# Fitting a minibinder to a PqqD family protein

The surface this binder covers has an exposed β-strand edge and, beside it, helices that mix hydrophobic and charged side chains. It belongs to a PqqD family protein from Actinomycetes, and its partner is an 87-residue minibinder.

Target sequence: MNIADETYIRALNLTVRRGEDGGLLLETYFGRYTLNRDARQVWQFIDGHRPVHVVAELVAEARGEDHDAVHGPVEELCERLAELGLLERA

Starting binder: MIELEEFPLEVIIYFRESRELVEYSKRLRERLKGRARLELTLSAFGNEYNLKITFEPEEAEEVKREIRELLEEFRREVREREEEESQ

Here is the predicted structure of the unmutated complex.
Amino acid sequence: MNIADETYIRALNLTVRRGEDGGLLLETYFGRYTLNRDARQVWQFIDGHRPVHVVAELVAEARGEDHDAVHGPVEELCERLAELGLLERA
Amino acid sequence: MIELEEFPLEVIIYFRESRELVEYSKRLRERLKGRARLELTLSAFGNEYNLKITFEPEEAEEVKREIRELLEEFRREVREREEEESQ
Repeated sequence: MNIADETYIRALNLTVRRGEDGGLLLETYFGRYTLNRDARQVWQFIDGHRPVHVVAELVAEARGEDHDAVHGPVEELCERLAELGLLERA
Repeated sequence: MIELEEFPLEVIIYFRESRELVEYSKRLRERLKGRARLELTLSAFGNEYNLKITFEPEEAEEVKREIRELLEEFRREVREREEEESQ
């Protein structure tokens, strides 16, 4: 499956709070999930209208980093978040 | 290497990759059926993938035993998967 072409939206039944060290704390009926500061950066570009490769490009621009180095980590995070039900297909 | 630290009222498991963290966590949640609280730590651009399990004192012995048993099963499955992929 090509995650880069998927468009995700944040799940509707999440409680989202600021976490320690600039990350996020996500809470659901099923559990708690802590995103580090860099994962929060990815999370904040996910708006229901951007395929993952666009999210990755925005993250790379925001970080001032090589675009080729950013796509893999962003895709992996999005895939895991979807598997956990924290992201849904738009 | 999947590593485990035990404390009186919590256990922390450190995973090598996010897929292992998610797979193990789903299985453990089903096995424990609410006897413990699970908190997953996910990272981007790093390698911090942790599961923290907390529980009440009266549950501690049983929960810790179940964590250890499932972790041994999980480690065997991971090794077998890696061996098959290497052939």

All structures and binding effects here are computed, not measured.

The binder's third strand pairs with target R32, T34 and N36, and the loop after it reaches target D38 and P73. Its first helix lies against target R80 and L84. Each trial alters the running best, and only improvements are carried forward.

## Trial 1: L42D/S43F

Once L42D/S43F is made, the predicted interaction is severely undermined. Binder L42 had rested on target L35 and made backbone hydrogen bonds with T34 and N36, while binder S43 touched target N36. The variant has no reliable placement. Burying a charge is a plausible cause, though the changes come together.

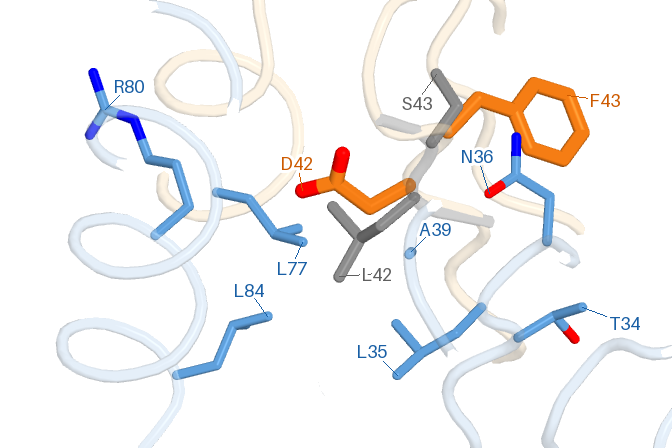
L42D/S43F, with old side chains in gray, new ones in orange and target residues, including T34, L35 and N36, in blue. Dashes in these pictures mark polar contacts in a single prediction; the text goes by what most predictions agree on, which may be fewer bonds.

## Trial 2: R29L

The binder bearing R29L is predicted to engage the target about as tightly as the running best does. Arginine grazes target F30 and Y33, and leucine grazes only F30, so little seems at stake. R29 stays.

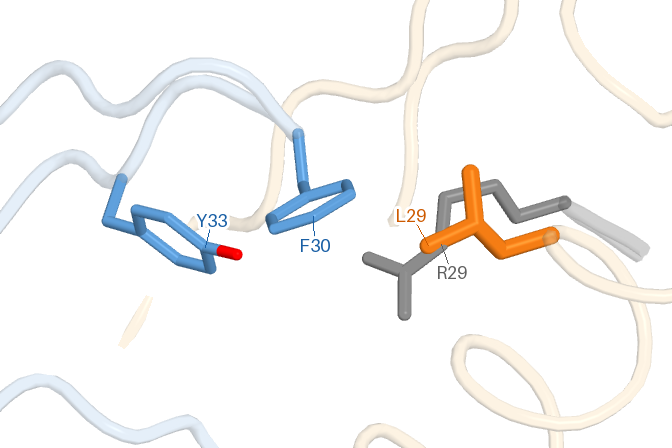
R29L beside target F30 and Y33.

## Trial 3: L42N

According to the prediction, the L42N variant binds far worse than the running best. With asparagine replacing the leucine against target L35, the binder again cannot be placed with confidence. Asparagine is neutral, which suggests that losing the hydrophobic side chain is damaging even without a charge.

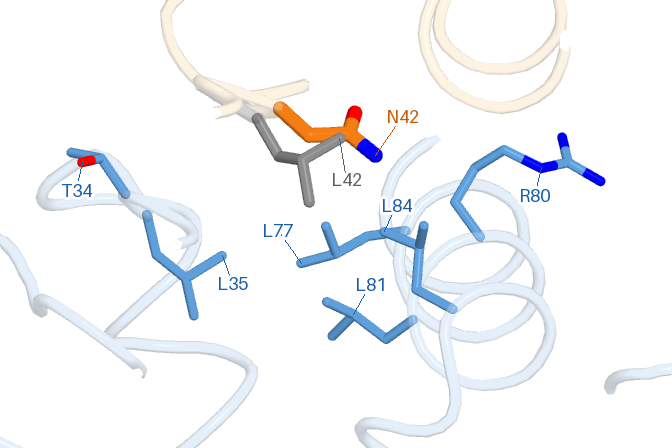
L42N, laid onto the earlier design's pose, near target L35, L77 and L81.

## Trial 4: L40M/L42I

Versus the running best, L40M/L42I is expected to bind worse. The strand pairing survives, with binder position 40 still against target Y33 and L84, and position 42 against target L35. These unchanged contacts do not explain the loss, although flexible methionine or β-branched isoleucine may fit less snugly.

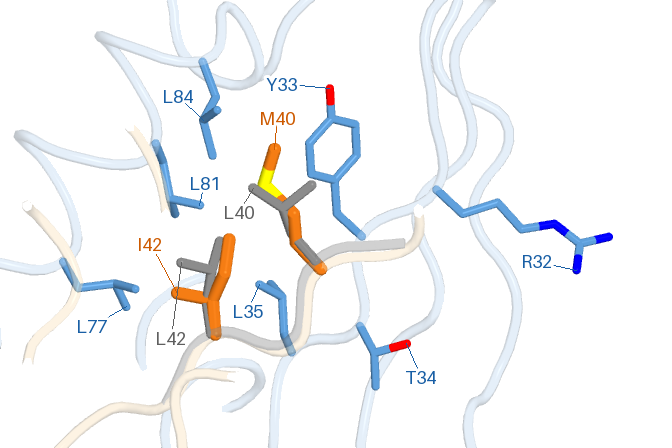
L40M/L42I among target Y33, L35 and L84.

## Trial 5: V22A

When V22A is modeled, the complex is destabilized. Valine sits against target R80 and L84, which alanine scarcely reaches, and binder K26 loses its hydrogen bond to the target E83 backbone. A methyl group is probably too small to fill the space between the helices.

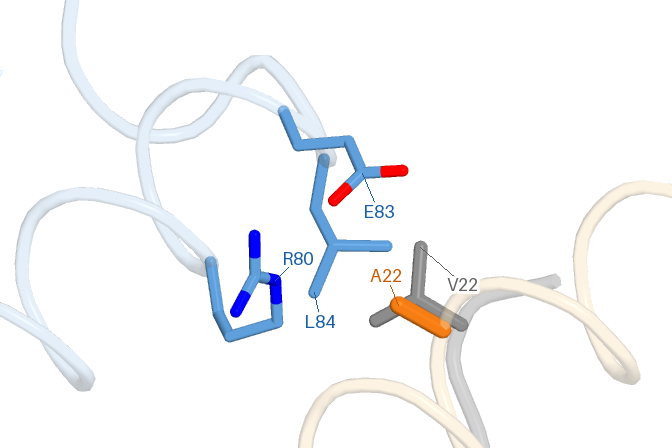
V22A facing target R80, E83 and L84.

## Trial 6: T41S

Once T41S is made, the predicted interaction is strengthened. Threonine only brushes target T34, whereas serine hydrogen-bonds to it, perhaps because its hydroxyl turns more freely without a neighboring methyl. Binder R37 also no longer sits close to the like-charged target R32. This variant becomes the running best.

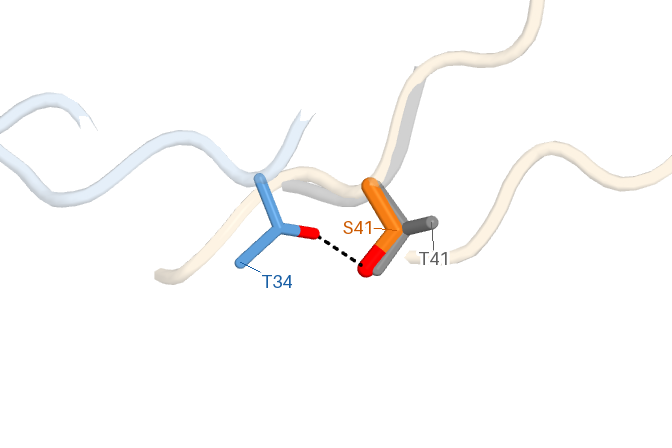
T41S next to target T34.

## Trial 7: L40F/F45L

The binder bearing L40F/F45L is predicted to engage the target far less tightly than the running best does. F40 keeps leucine's partners. In the binder loop, L45 retains target D38, R63 and P73 but loses V59 and V70, and the bond from binder K26 to target E83 disappears. Crowding on the strand and shorter reach in the loop could both contribute.

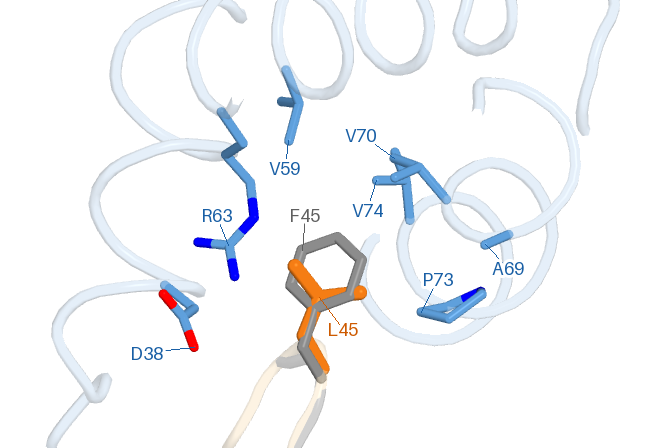
F45L with target D38, V59, R63, V70 and P73.

## Trial 8: S43T/F45Y

According to the prediction, the S43T/F45Y variant binds worse than the running best. Threonine touches target N36 as serine did, and binder L42 gains target L84, but tyrosine gives up target V59 and V70. Its hydroxyl may be unwelcome near those nonpolar side chains, though neither change is isolated.

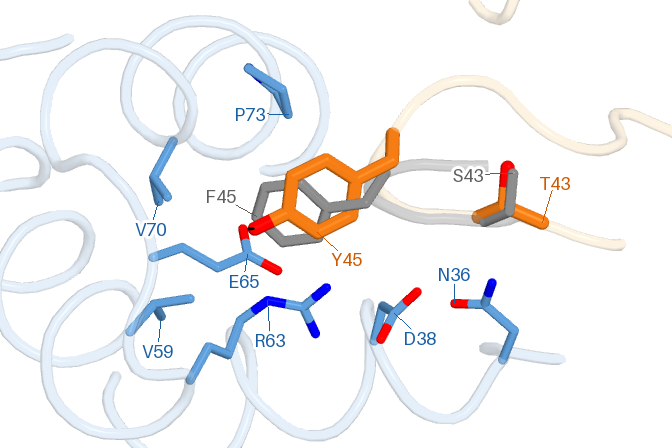
S43T/F45Y near target N36, D38, R63 and P73.

## Trial 9: R19A

Versus the running best, R19A is expected to bind about equally well. Alanine removes a positive charge near target R80 and hardly touches that residue. Any repulsion was apparently minor, and R19 stays.

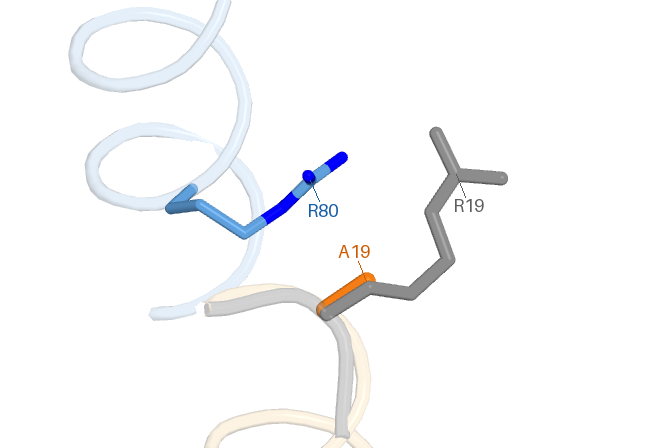
R19A opposite target R80.

## Trial 10: K26L/S43P

When K26L/S43P is modeled, the complex is stabilized. Binder position 26 trades its hydrogen bond to the target E83 backbone for hydrophobic contact with L84. Proline keeps serine's contact with target N36, while binder L42 loses its backbone bond to that residue and gains target Y33. Better packing, a stiffer loop or both may be responsible. Both changes join T41S in the running best.

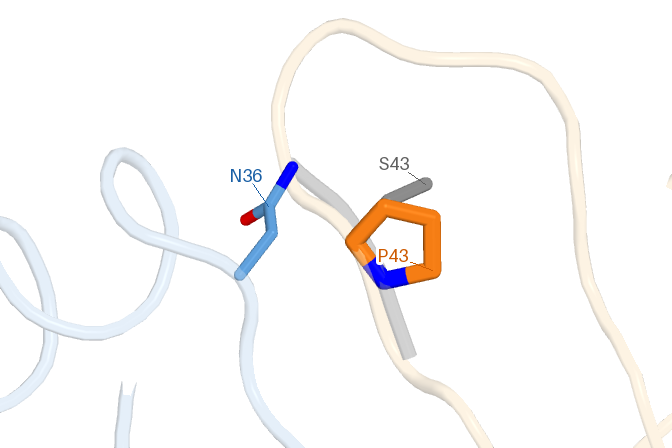
S43P beside target N36.

## Trial 11: S18G/L40F

Once S18G/L40F is made, the predicted interaction is undermined. Glycine loses serine's hydrogen bond to target E76 and most of its contact with R80, while binder F40 keeps leucine's partners. Binder V22 gains target E83, but binder L26 and P43 part from target L84 and N36. Glycine may loosen the helix, or the ring may displace it.

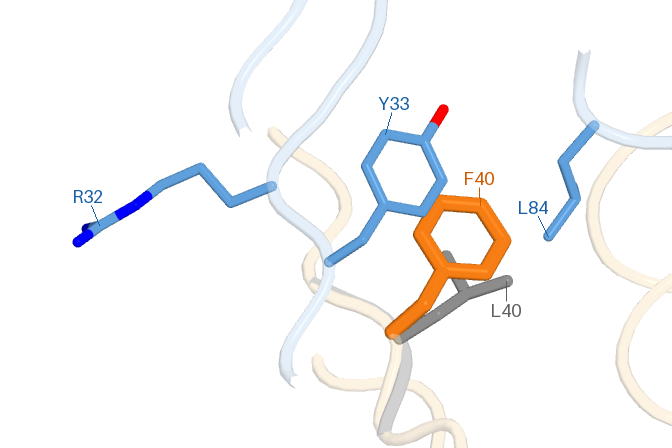
L40F against target R32, Y33 and L84.

## Trial 12: R19L/L38M

The binder bearing R19L/L38M is predicted to hold the target about as tightly as the running best does. L19 leans on target R80, which arginine only skimmed. Binder position 38 bonds to target R32 through its backbone, something either side chain allows. Neither change is kept.

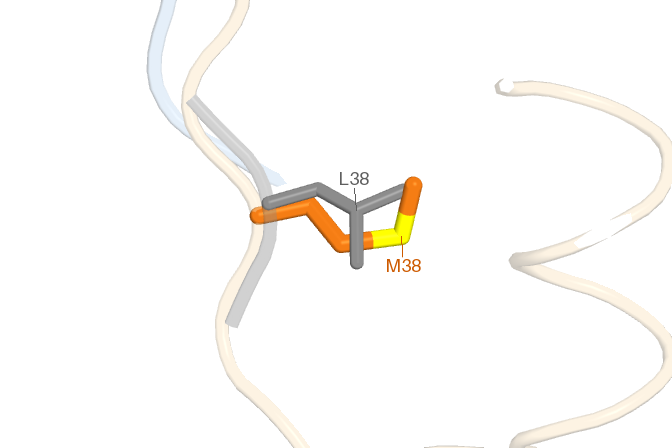
L38M, with no target residue near enough to draw.

## Trial 13: S18K/F45L

According to the prediction, the S18K/F45L variant binds far worse than the running best. No dependable pose emerges, so its contacts cannot be read. Lysine would bring positive charge toward target R80, where serine had packed, and leucine removes the ring lying on target P73. Either could hurt.

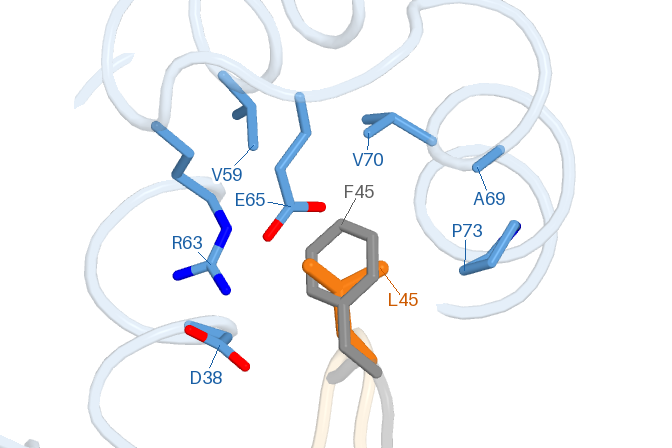
F45L near target D38, R63 and P73.

## Trial 14: S18W/L38Y

Versus the running best, S18W/L38Y is expected to bind worse. Tryptophan exchanges the hydrogen bond to target E76 for one to E83 and covers R80 and L84. Binder V22 loses both of those packing partners, and binder L26 loses target L84, suggesting that the large ring props the helices apart. Binder Y38 keeps the backbone bond to target R32, and binder R29 gains a bond to the target F30 backbone.

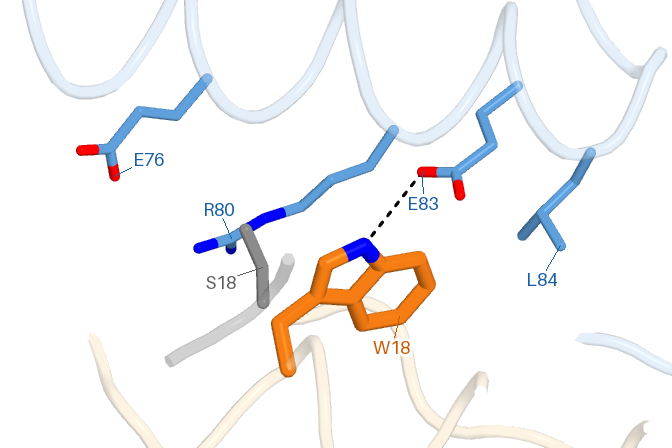
S18W among target E76, R80, E83 and L84.

## Trial 15: A44L

When A44L is modeled, the stability of the complex is essentially unaffected. Leucine keeps alanine's contacts with target N36, D38 and A39 and extends to V42, P73, V74 and L77. However, binder L42, P43 and F45 lose target Y33, N36 and V59, respectively. Gains and losses may cancel, and A44 stays.

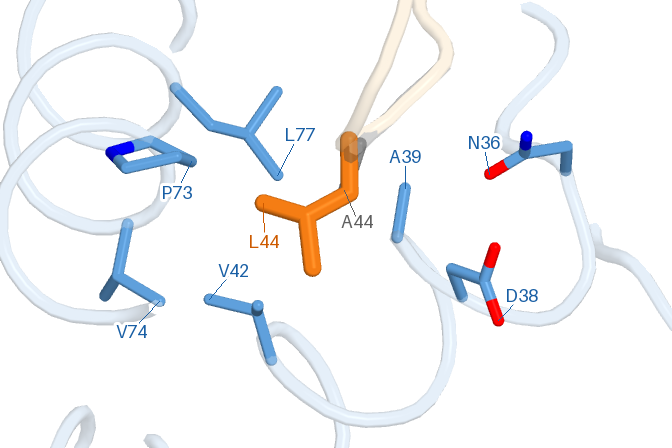
A44L with target A39, V42, P73, V74 and L77.

## Trial 16: S18D/V22L

Once S18D/V22L is made, the predicted interaction is greatly weakened. Aspartate forms a salt bridge with target R80 but loses the bond to E76, another acid. Binder position 22 shifts from target R80 to E83 while keeping L84. Binder R37 gains target R32, but binder L26, R29 and P43 lose their packing. The salt bridge apparently cannot offset a poorer overall fit.

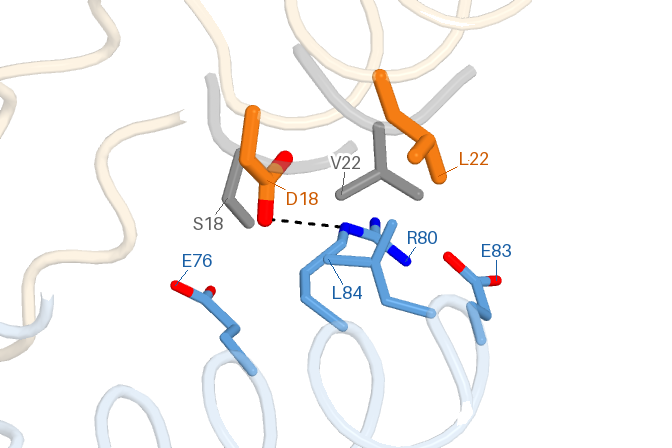
S18D/V22L facing target E76, R80, E83 and L84.

## Trial 17: E20Y/A44L

The binder bearing E20Y/A44L is predicted to engage the target more tightly than the running best does. L44 again reaches target V42, P73, V74 and L77, while binder P43 loses target N36 and binder F45 loses target V59 and V70. Since A44L alone was neutral, E20Y appears to matter, by itself or in combination. The contacts do not show why, as neither residue at position 20 touches the target consistently. Both changes are kept.

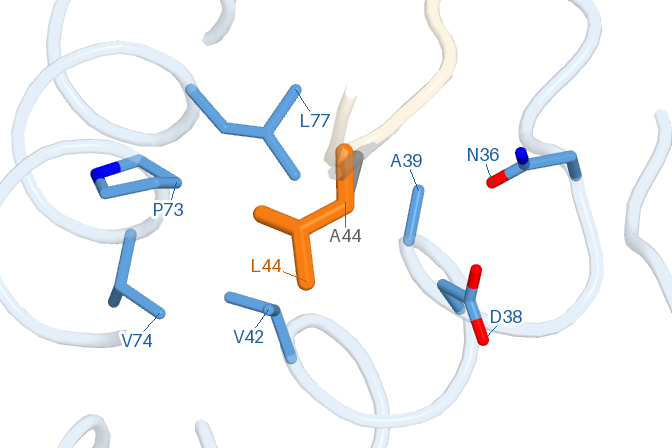
A44L near target D38, V42, P73, V74 and L77.

## The design with E20Y/K26L/T41S/S43P/A44L

Trial 17 gives the overall best design, which has a confidently modeled interface and is predicted to bind far better than the start.

Final binder: MIELEEFPLEVIIYFRESRYLVEYSLRLRERLKGRARLELSLPLFGNEYNLKITFEPEEAEEVKREIRELLEEFRREVREREEEESQ

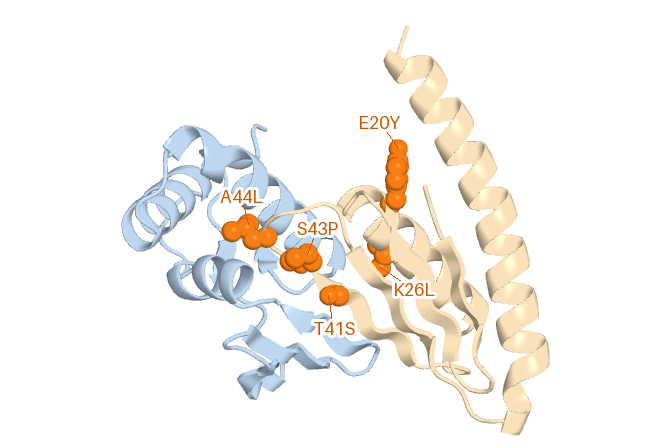
The whole final complex, with the target pale blue, the binder pale orange and side chains that differ from the start as orange spheres.

## What this target wants from a binder

The predictions favor a binder strand whose positions 38, 40 and 42 pair with the backbone of target R32 and T34. Leucines at binder positions 40 and 42 cover target Y33, L35 and L84, and serine is preferred to threonine between them. A polar side chain at 42 is the clearest thing to avoid.

In the binder loop, the favored combination is P43, a leucine at 44 reaching the hydrophobic patch around target V42 and L77, and a phenylalanine at 45 against target R63 and P73. On the binder helix, it is a small hydrogen-bonding serine at 18 facing target E76, with medium-sized hydrophobic residues, V22 and L26, against target L84. Alanine at 22 is disfavored, and Y20 accompanies the best result without a steady contact.

Every variant replacing binder S18, L40 or F45 fares worse, although each carries a second change. The predictions therefore favor keeping these residues, and avoiding bulk or charge that gains a contact at the expense of neighboring packing.